Mutating a minibinder against a putative Gracilibacillus nitroreductase

The target is a putative NAD(P)H nitroreductase from Gracilibacillus.

Target sequence: MDLKQLIKDRRSIAAYKEDAVSADLMKELLDVAVWVPNHKMTEPWRFVFVTDETKKKLAEINRDIAKEKAKNASEEELEQIGEIGYQKIMSVPFIIFVINQVNPIEKLIEEDYASASCLIQNFSLLAWEKGLSVFWKTGKLAFCEETADLIRLQDNERVIGLLQVGYPAKDQSPVMRIPATDRITELS

Starting binder: NEDKEEIEISDEAIDELNKYLDENGFDFTPAEVRLLMKLFQLRNPSFDGDLDEETMEAIFELAKIFEF

Folding the sequences together gives this model.
């Protein structure tokens, strides 16, 4: 598959087959994905793989988030809402947190985030080439204090994202992009 | 509660609703869509599994609980 086709074909599908995802493959792809532009070569990132009992605890946090969002819900509704929230996490075959050390120089924090974002895109493309979809989650589950405690986030660190990885259970049609040529200003 | 009539939800209805949810930014499995429809029935006891546009919009609003 050529690079242009890979970039255009990649999708962020969040519904997965039950097939197991290899931790060794994830490590191999991350070793390639870290080859990104990085001002000052800070290399701020590290990764946490979440499996087994820790995954169940993460699913419990998501259950509680879903229940908290519900308004005017009966006890029976809250139990159903919680179950959906729990299963949304338990159905994910492989979970990776991407974490940056927070740069003590404030202006470099944004550059470090940009580098980690390039890393995540590289990883997503590499995964797609292997038949895997990566969904980059940045909502309350990824950033809440309960999750931070669970993954042992340090005081000088921030979560860049929660990556959900799995073999996609469905196809998604591409959403067309506005051509970049429609948005070019040429100054001379 | 104890005496709720469980509706039988067809695979076609699940697929139709899931397509609508996909187009609006959600990725659910068919099993999760089934759970969502049953949750909707708890709030709307007259729901019989038939999907019209208004019903799909109401279920979409309920699905926002599970937004990213």
């Amino acid at each position: 598959m050529d690079l242009k086709q890979l970039i255009k074909d990649r999708r962020s599908i969040a519904a997965y087959k039950e097939d197991a995802v290899s931790a060794d493959l994830m490590k191999e792809l991350l070793d390639v994905a870290v080859w990104v532009p990085n001002h000052k070569m800070t290399e701020p990132w590290r990764f946490v793989f979440v499996t087994d009992e820790t995954k169940k605890k993460l699913a419990e946090i998501n259950r509680d988030i879903a229940k908290e969002k519900a308004k005017n819900a009966s006890e029976e509704e809250l139990e159903q809402i919680g179950e959906i929230g729990y299963q949304k996490i338990m159905s994910v075959p492989f979970i990776i947190f991407v974490i940056n050390q927070v740069n003590p120089i404030e202006k470099l924090i944004e550059e470090d985030y940009a580098s980690a974002s390039c890393l995540i895109q590289n990883f997503s493309l590499l995964a797609w080439e292997k038949g895997l979809s990566v969904f980059w989650k940045t909502g309350k589950l990824a950033f809440c204090e309960e999750t931070a405690d669970l993954i042992r986030l340090q005081d000088n660190e921030r979560v860049i994202g929660l990556l959900q990885v799995g073999y996609p259970a469905k196809d998604q049609s591409p959403v067309m992009r506005i051509p970049a040529t429609d948005r070019i200003t040429e100054l001379s | 509660n104890e005496d709720k009539e469980e509706i039988e939800i067809s695979d076609e209805a699940i697929d139709e609703l899931n397509k609508y949810l996909d187009e609006n930014g959600f990725d659910f499995t068919p099993a999760e869509v089934r759970l969502l429809m049953k949750l909707f029935q708890l709030r709307n006891p007259s729901f019989d599994g038939d999907l019209d546009e208004e019903t799909m919009e109401a279920i979409f609003e309920l699905a926002k609980i599970f937004e990213f």

All structures and binding outcomes here come from computation, not measurement.

1. The first candidate is F26Y/R43Y/E67D. In the starting binder, our initial template, F26 grazes target K170, R43 forms a salt bridge with target E77, and E67 has a backbone hydrogen bond with target K69. In simulations of the complex, this variant binds far less favorably than the template. No reliable placement emerges. Losing the charge opposite E77 is one possible cause among the three changes.

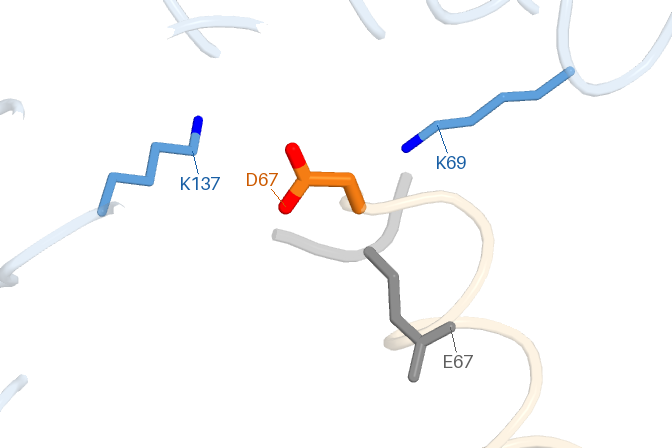
E67D beside target K69 and K137, with the old side chain gray, the new one orange and target residues blue. Here and below, any dashes link polar atoms that lie close in one sampled model; the text goes by what most predictions agree on, which may be fewer bonds.

2. Next is D22E/E32K/F68L. D22 and E32 pair with target K170 and K88 respectively, while F68 rests against target F135 and K137. Given these mutations, the model would expect greatly diminished binding. The binding position becomes uncertain. I suspect E32K, which would put a positive charge opposite another lysine.

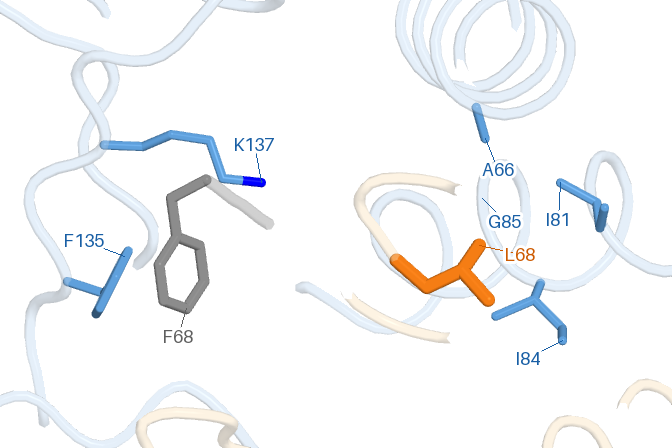
F68L overlaid on the template's pose, with target residues including F135 and K137.

3. In F28Y/L39A, the original F28 leans on target K88, and L39 sits among target E77, Q80, I81 and I84. Predicted binding worsens sharply, with no dependable docking. Alanine probably leaves a gap over the two isoleucines, though the tyrosine's hydroxyl could also interfere.

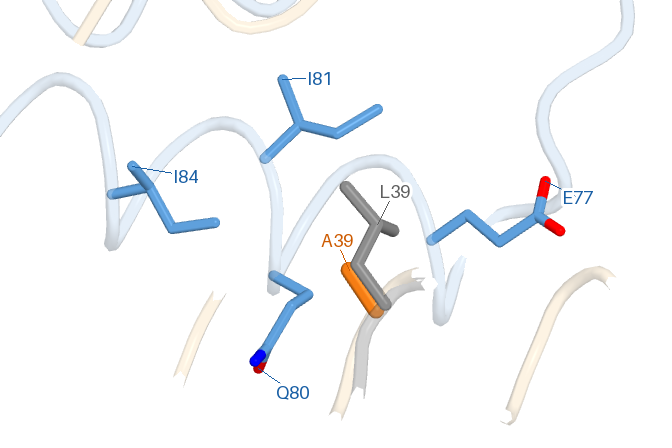
L39A overlaid on the template's pose, near target E77, Q80, I81 and I84.

4. Now take F26H/L36A/L42M/F66Y. F26 and L36 brush target K170 and I84 respectively, L42 lies against target E76 and E77, and F66 nestles against target A66, I81, I84 and G85. The simulated variant binds much less favorably than the template, and its placement is unresolved. A hydroxyl may fit poorly in F66's nonpolar site, but any of the four changes could matter.

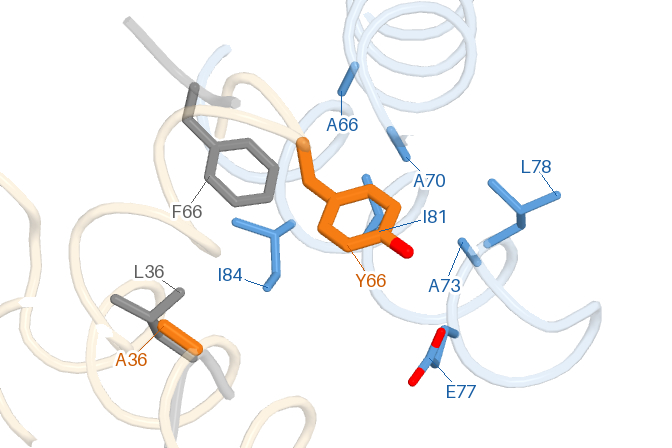
F66Y and L36A overlaid on the template's pose, with target residues including A66, I81 and I84.

5. L39F/E67Y changes the leucine covering target I81 and I84 and the glutamate whose backbone bonds to target K69. The model expects strongly diminished binding and cannot settle on an arrangement. A rigid ring may crowd the space that leucine fills, although E67Y could contribute too.

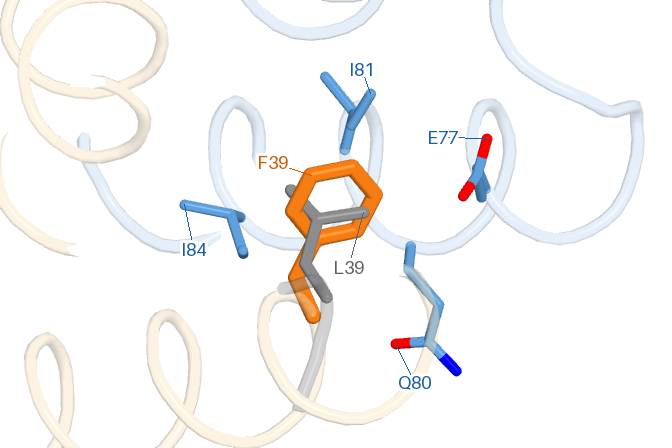
L39F among target E77, Q80, I81 and I84.

6. In N1H/K4R/R43K/F68D, neither N1 nor K4 has a lasting target contact, R43 pairs with target E77, and F68 touches target F135 and K137. Predicted binding improves. K43 keeps the E77 salt bridge, D68 forms one with K137, and binder F66 now reaches target K88. H1 and R4 still make no steady contact. The added charge pair plausibly helps, though it is not tested alone. All four mutations enter the template.

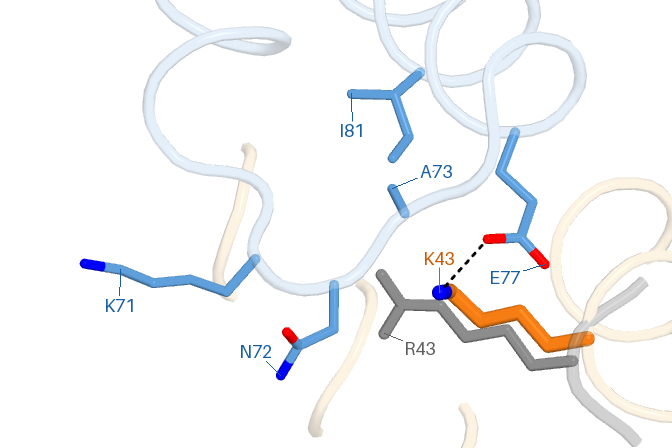
R43K with target residues including E77 and I81.

7. Next comes D27V/L39W/K43H. D27 hydrogen-bonds to the backbone of target A14, pairs with target K170, and bonds through its own backbone to target K88. L39 covers the target's isoleucine patch, and K43 pairs with target E77. In simulation, binding is far less favorable than the template's, with no trustworthy pose. Two salt bridges are probably lost, and tryptophan may be too bulky.

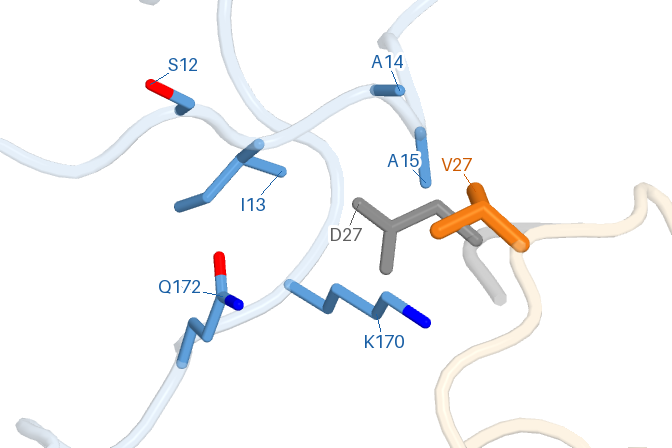
D27V with target residues including A14, A15 and K170.

8. F28K/L42E replaces F28, which touches target K88 and has a backbone hydrogen bond with target K170, and L42, which meets target E76, E77 and Q80. Expected binding is greatly diminished, and the model cannot place the binder reliably. Both mutations bring like charges together, so repulsion is a reasonable guess.

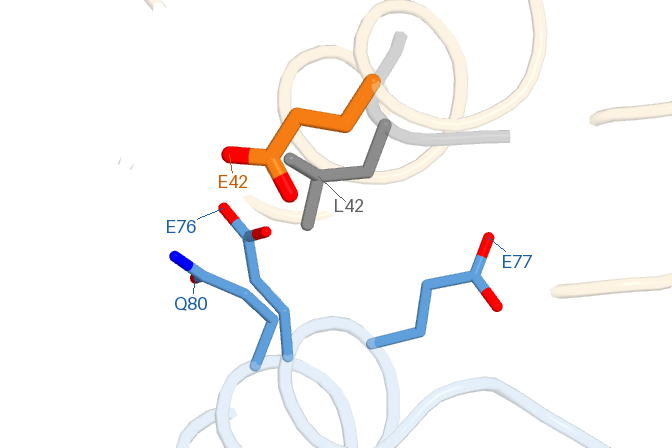
L42E beside target E76, E77 and Q80.

9. In R4H/D22R/F28I/K38L, R4 has no steady partner, D22 pairs with target K170, F28 contacts target K88 and K170, and K38 skims target Q80. Predicted binding worsens considerably. R22 touches K170 without a salt bridge, I28 only grazes target A15, L38 still skims Q80, and H4 stays unengaged. Binder D27 loses its bond to K88, and binder I65 loses target A66 and K69. The ring at 28 may help seat the whole binder, though other changes accompany its removal.

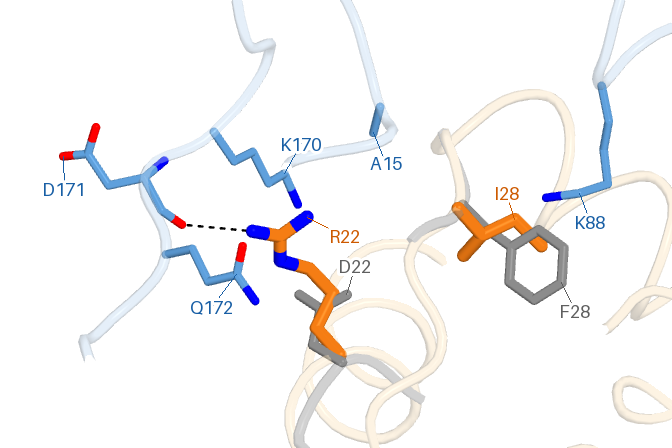
D22R and F28I with target residues including A15, K88 and K170.

10. Then there is E32D/L42F/I65Y. E32 pairs with target K88 and hydrogen-bonds to target S91, and L42 meets target E76, E77 and Q80. I65 touches target A66 and I81, with a backbone bond to target K69. The modelled variant binds far less favorably than the template, without a credible pose. Aspartate may be too short, or the rings too large.

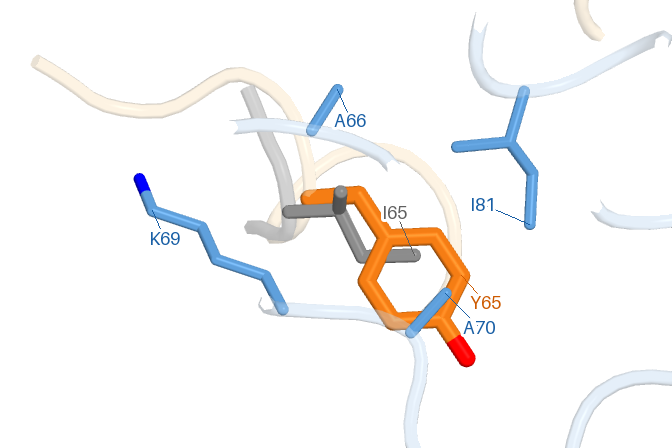
I65Y near target A66, K69, A70 and I81.

11. L35F/F66L alters two neighbors of target I84. L35 also has a backbone bond with target Q80, and F66 also reaches target A66, I81, G85 and K88. The model would expect much weaker binding and leaves the docking uncertain. Both replacements are hydrophobic, which suggests that shape matters here too.

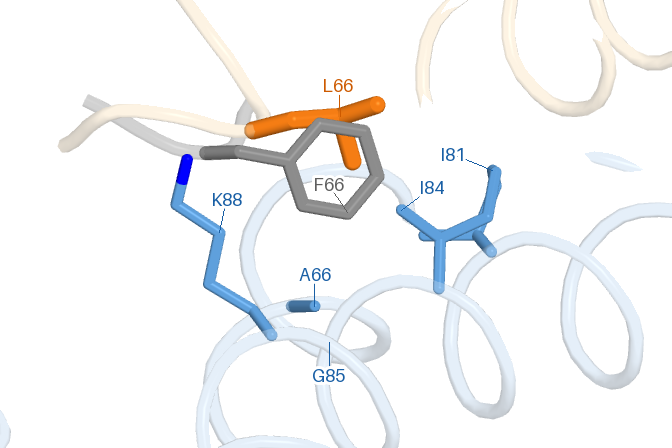
F66L among target A66, I81, I84, G85 and K88.

12. In F26M/K38E, F26 currently has no persistent target contact and K38 only brushes target Q80. Computed binding improves. E38 hydrogen-bonds to Q80, M26 grazes target K170, and binder D68 gains bonds to the backbone of target T138 and G139. Binder F28 loses its K170 bond, and binder F66 leaves target K88. The new hydrogen bonds may outweigh those losses. Both mutations are carried forward.

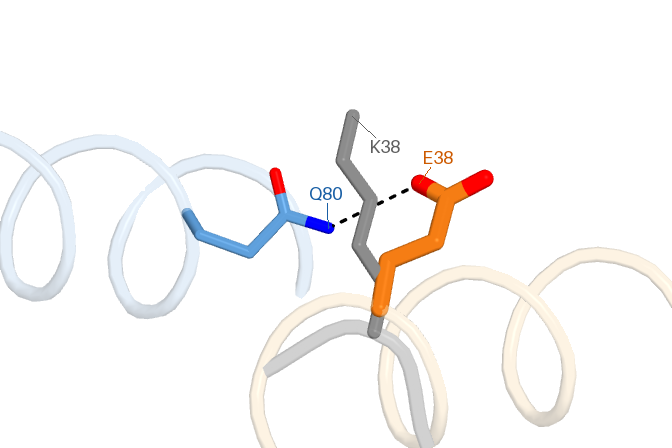
K38E beside target Q80.

13. Consider E32K/L36I/E38D/D68N. E32 engages target K88 and S91, L36 skims target I84, E38 bonds to target Q80, and D68 contacts target K137, T138 and G139. In simulation, this variant binds much less favorably than the template, with no reliable placement. As in candidate 2, repulsion from K88 is plausible, but shortening 38 or neutralizing 68 may also hurt.

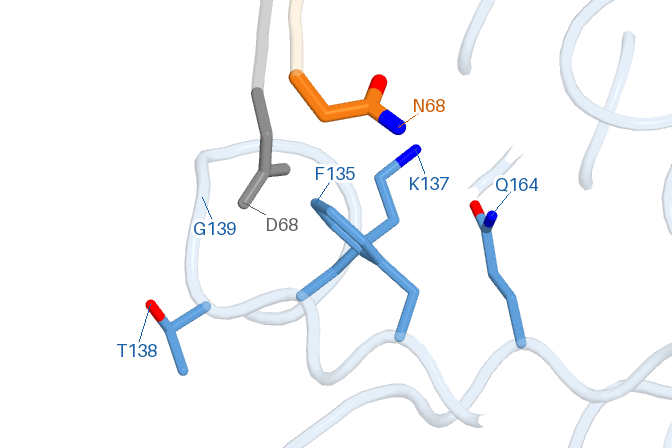
D68N overlaid on the template's pose, with target residues including K137, T138 and G139.

14. R4K/M26F/K43R/D68F restores four starting residues. R4 now forms a salt bridge with target E76, M26 grazes target K170, K43 pairs with target E77, and D68 contacts target K137, T138 and G139. Expected binding is greatly diminished. F26 and R43 keep similar contacts, but K4 loses E76 and F68 only brushes its surroundings. The losses at 4 and 68 probably outweigh new bonds from binder D27 and F28 to target Q172 and K170.

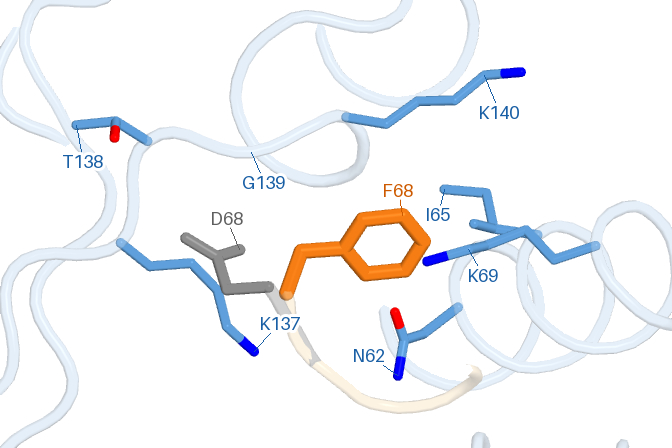
D68F with target residues including K137, T138 and G139.

15. In D22S/L42I/D50K, D22 pairs with target K170, L42 meets target E76, E77 and Q80, and D50 has no steady target contact. Predicted binding improves. I42 keeps the same neighbors and K50 stays unengaged. S22 gives up the salt bridge, while binder N18 gains a hydrogen bond to K170. These contacts do not clearly explain the gain. All three mutations join the template.

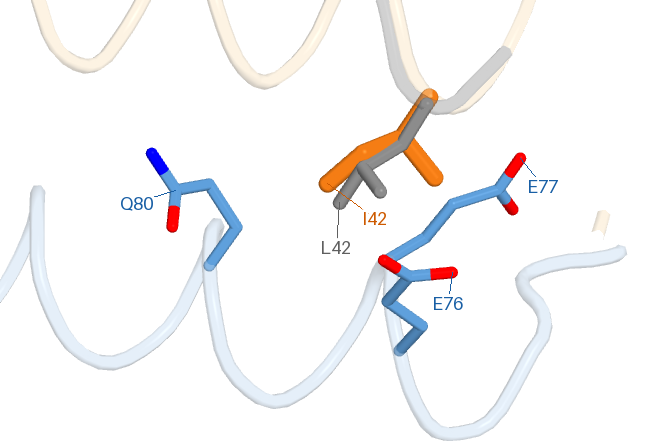
L42I beside target E76, E77 and Q80.

16. E8V/M56L changes two residues without lasting target contacts. The simulated variant binds about as favorably as the template. Neither replacement engages the target, which probably explains the similar result. The template stays as it is.

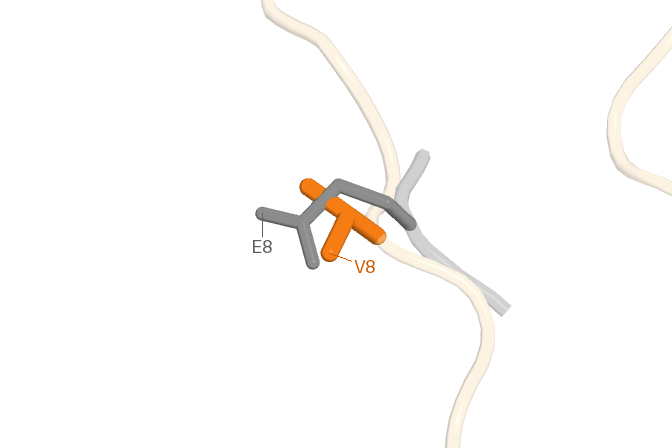
E8V, with no target residue close enough to draw.

The best design overall is candidate 15, carrying N1H/K4R/D22S/F26M/K38E/L42I/R43K/D50K/F68D. It is predicted to bind far better than the starting design, with a confidently modelled interface.

Final sequence: HEDREEIEISDEAIDELNKYLSENGMDFTPAEVRLLMELFQIKNPSFDGKLDEETMEAIFELAKIFED

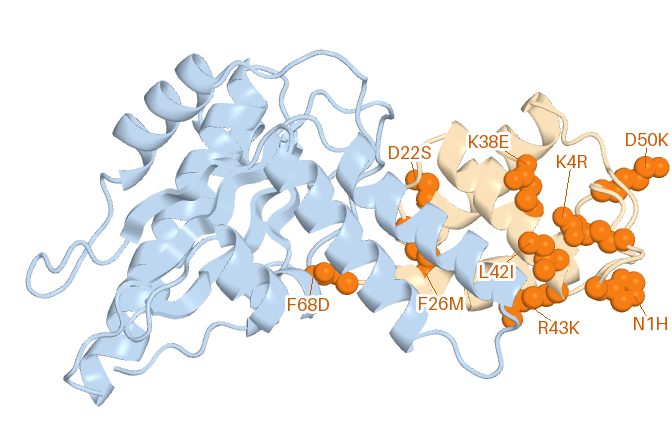
The final complex, with the target pale blue, the binder pale orange and side chains that differ from the start as orange spheres.

So what does this target want? Every candidate combines mutations, so preferences at single positions are inferences. The predictions favor a closely fitted hydrophobic center on the target's helical surface around A66, I81 and I84: leucines at binder positions 35, 36 and 39, isoleucine at 65 and phenylalanine at 66. They also favor a branched aliphatic residue at binder 42 and phenylalanine at 28, against target K88.

Around that center, the predictions favor complementary polar groups. Binder R4 and K43 face target E76 and E77. Binder D27, E32 and D68 face target K170, K88 and K137 respectively. Binder E38 and N18 hydrogen-bond to target Q80 and K170, and the backbones of binder 65 and 67 bond to target K69. The salt bridge at binder 22 appears dispensable.

The predictions argue against shrinking the central side chains, putting rings at binder 35, 39, 42 or 65, adding a hydroxyl to F28 or F66, and placing like charges opposite target K88, E76 or E77.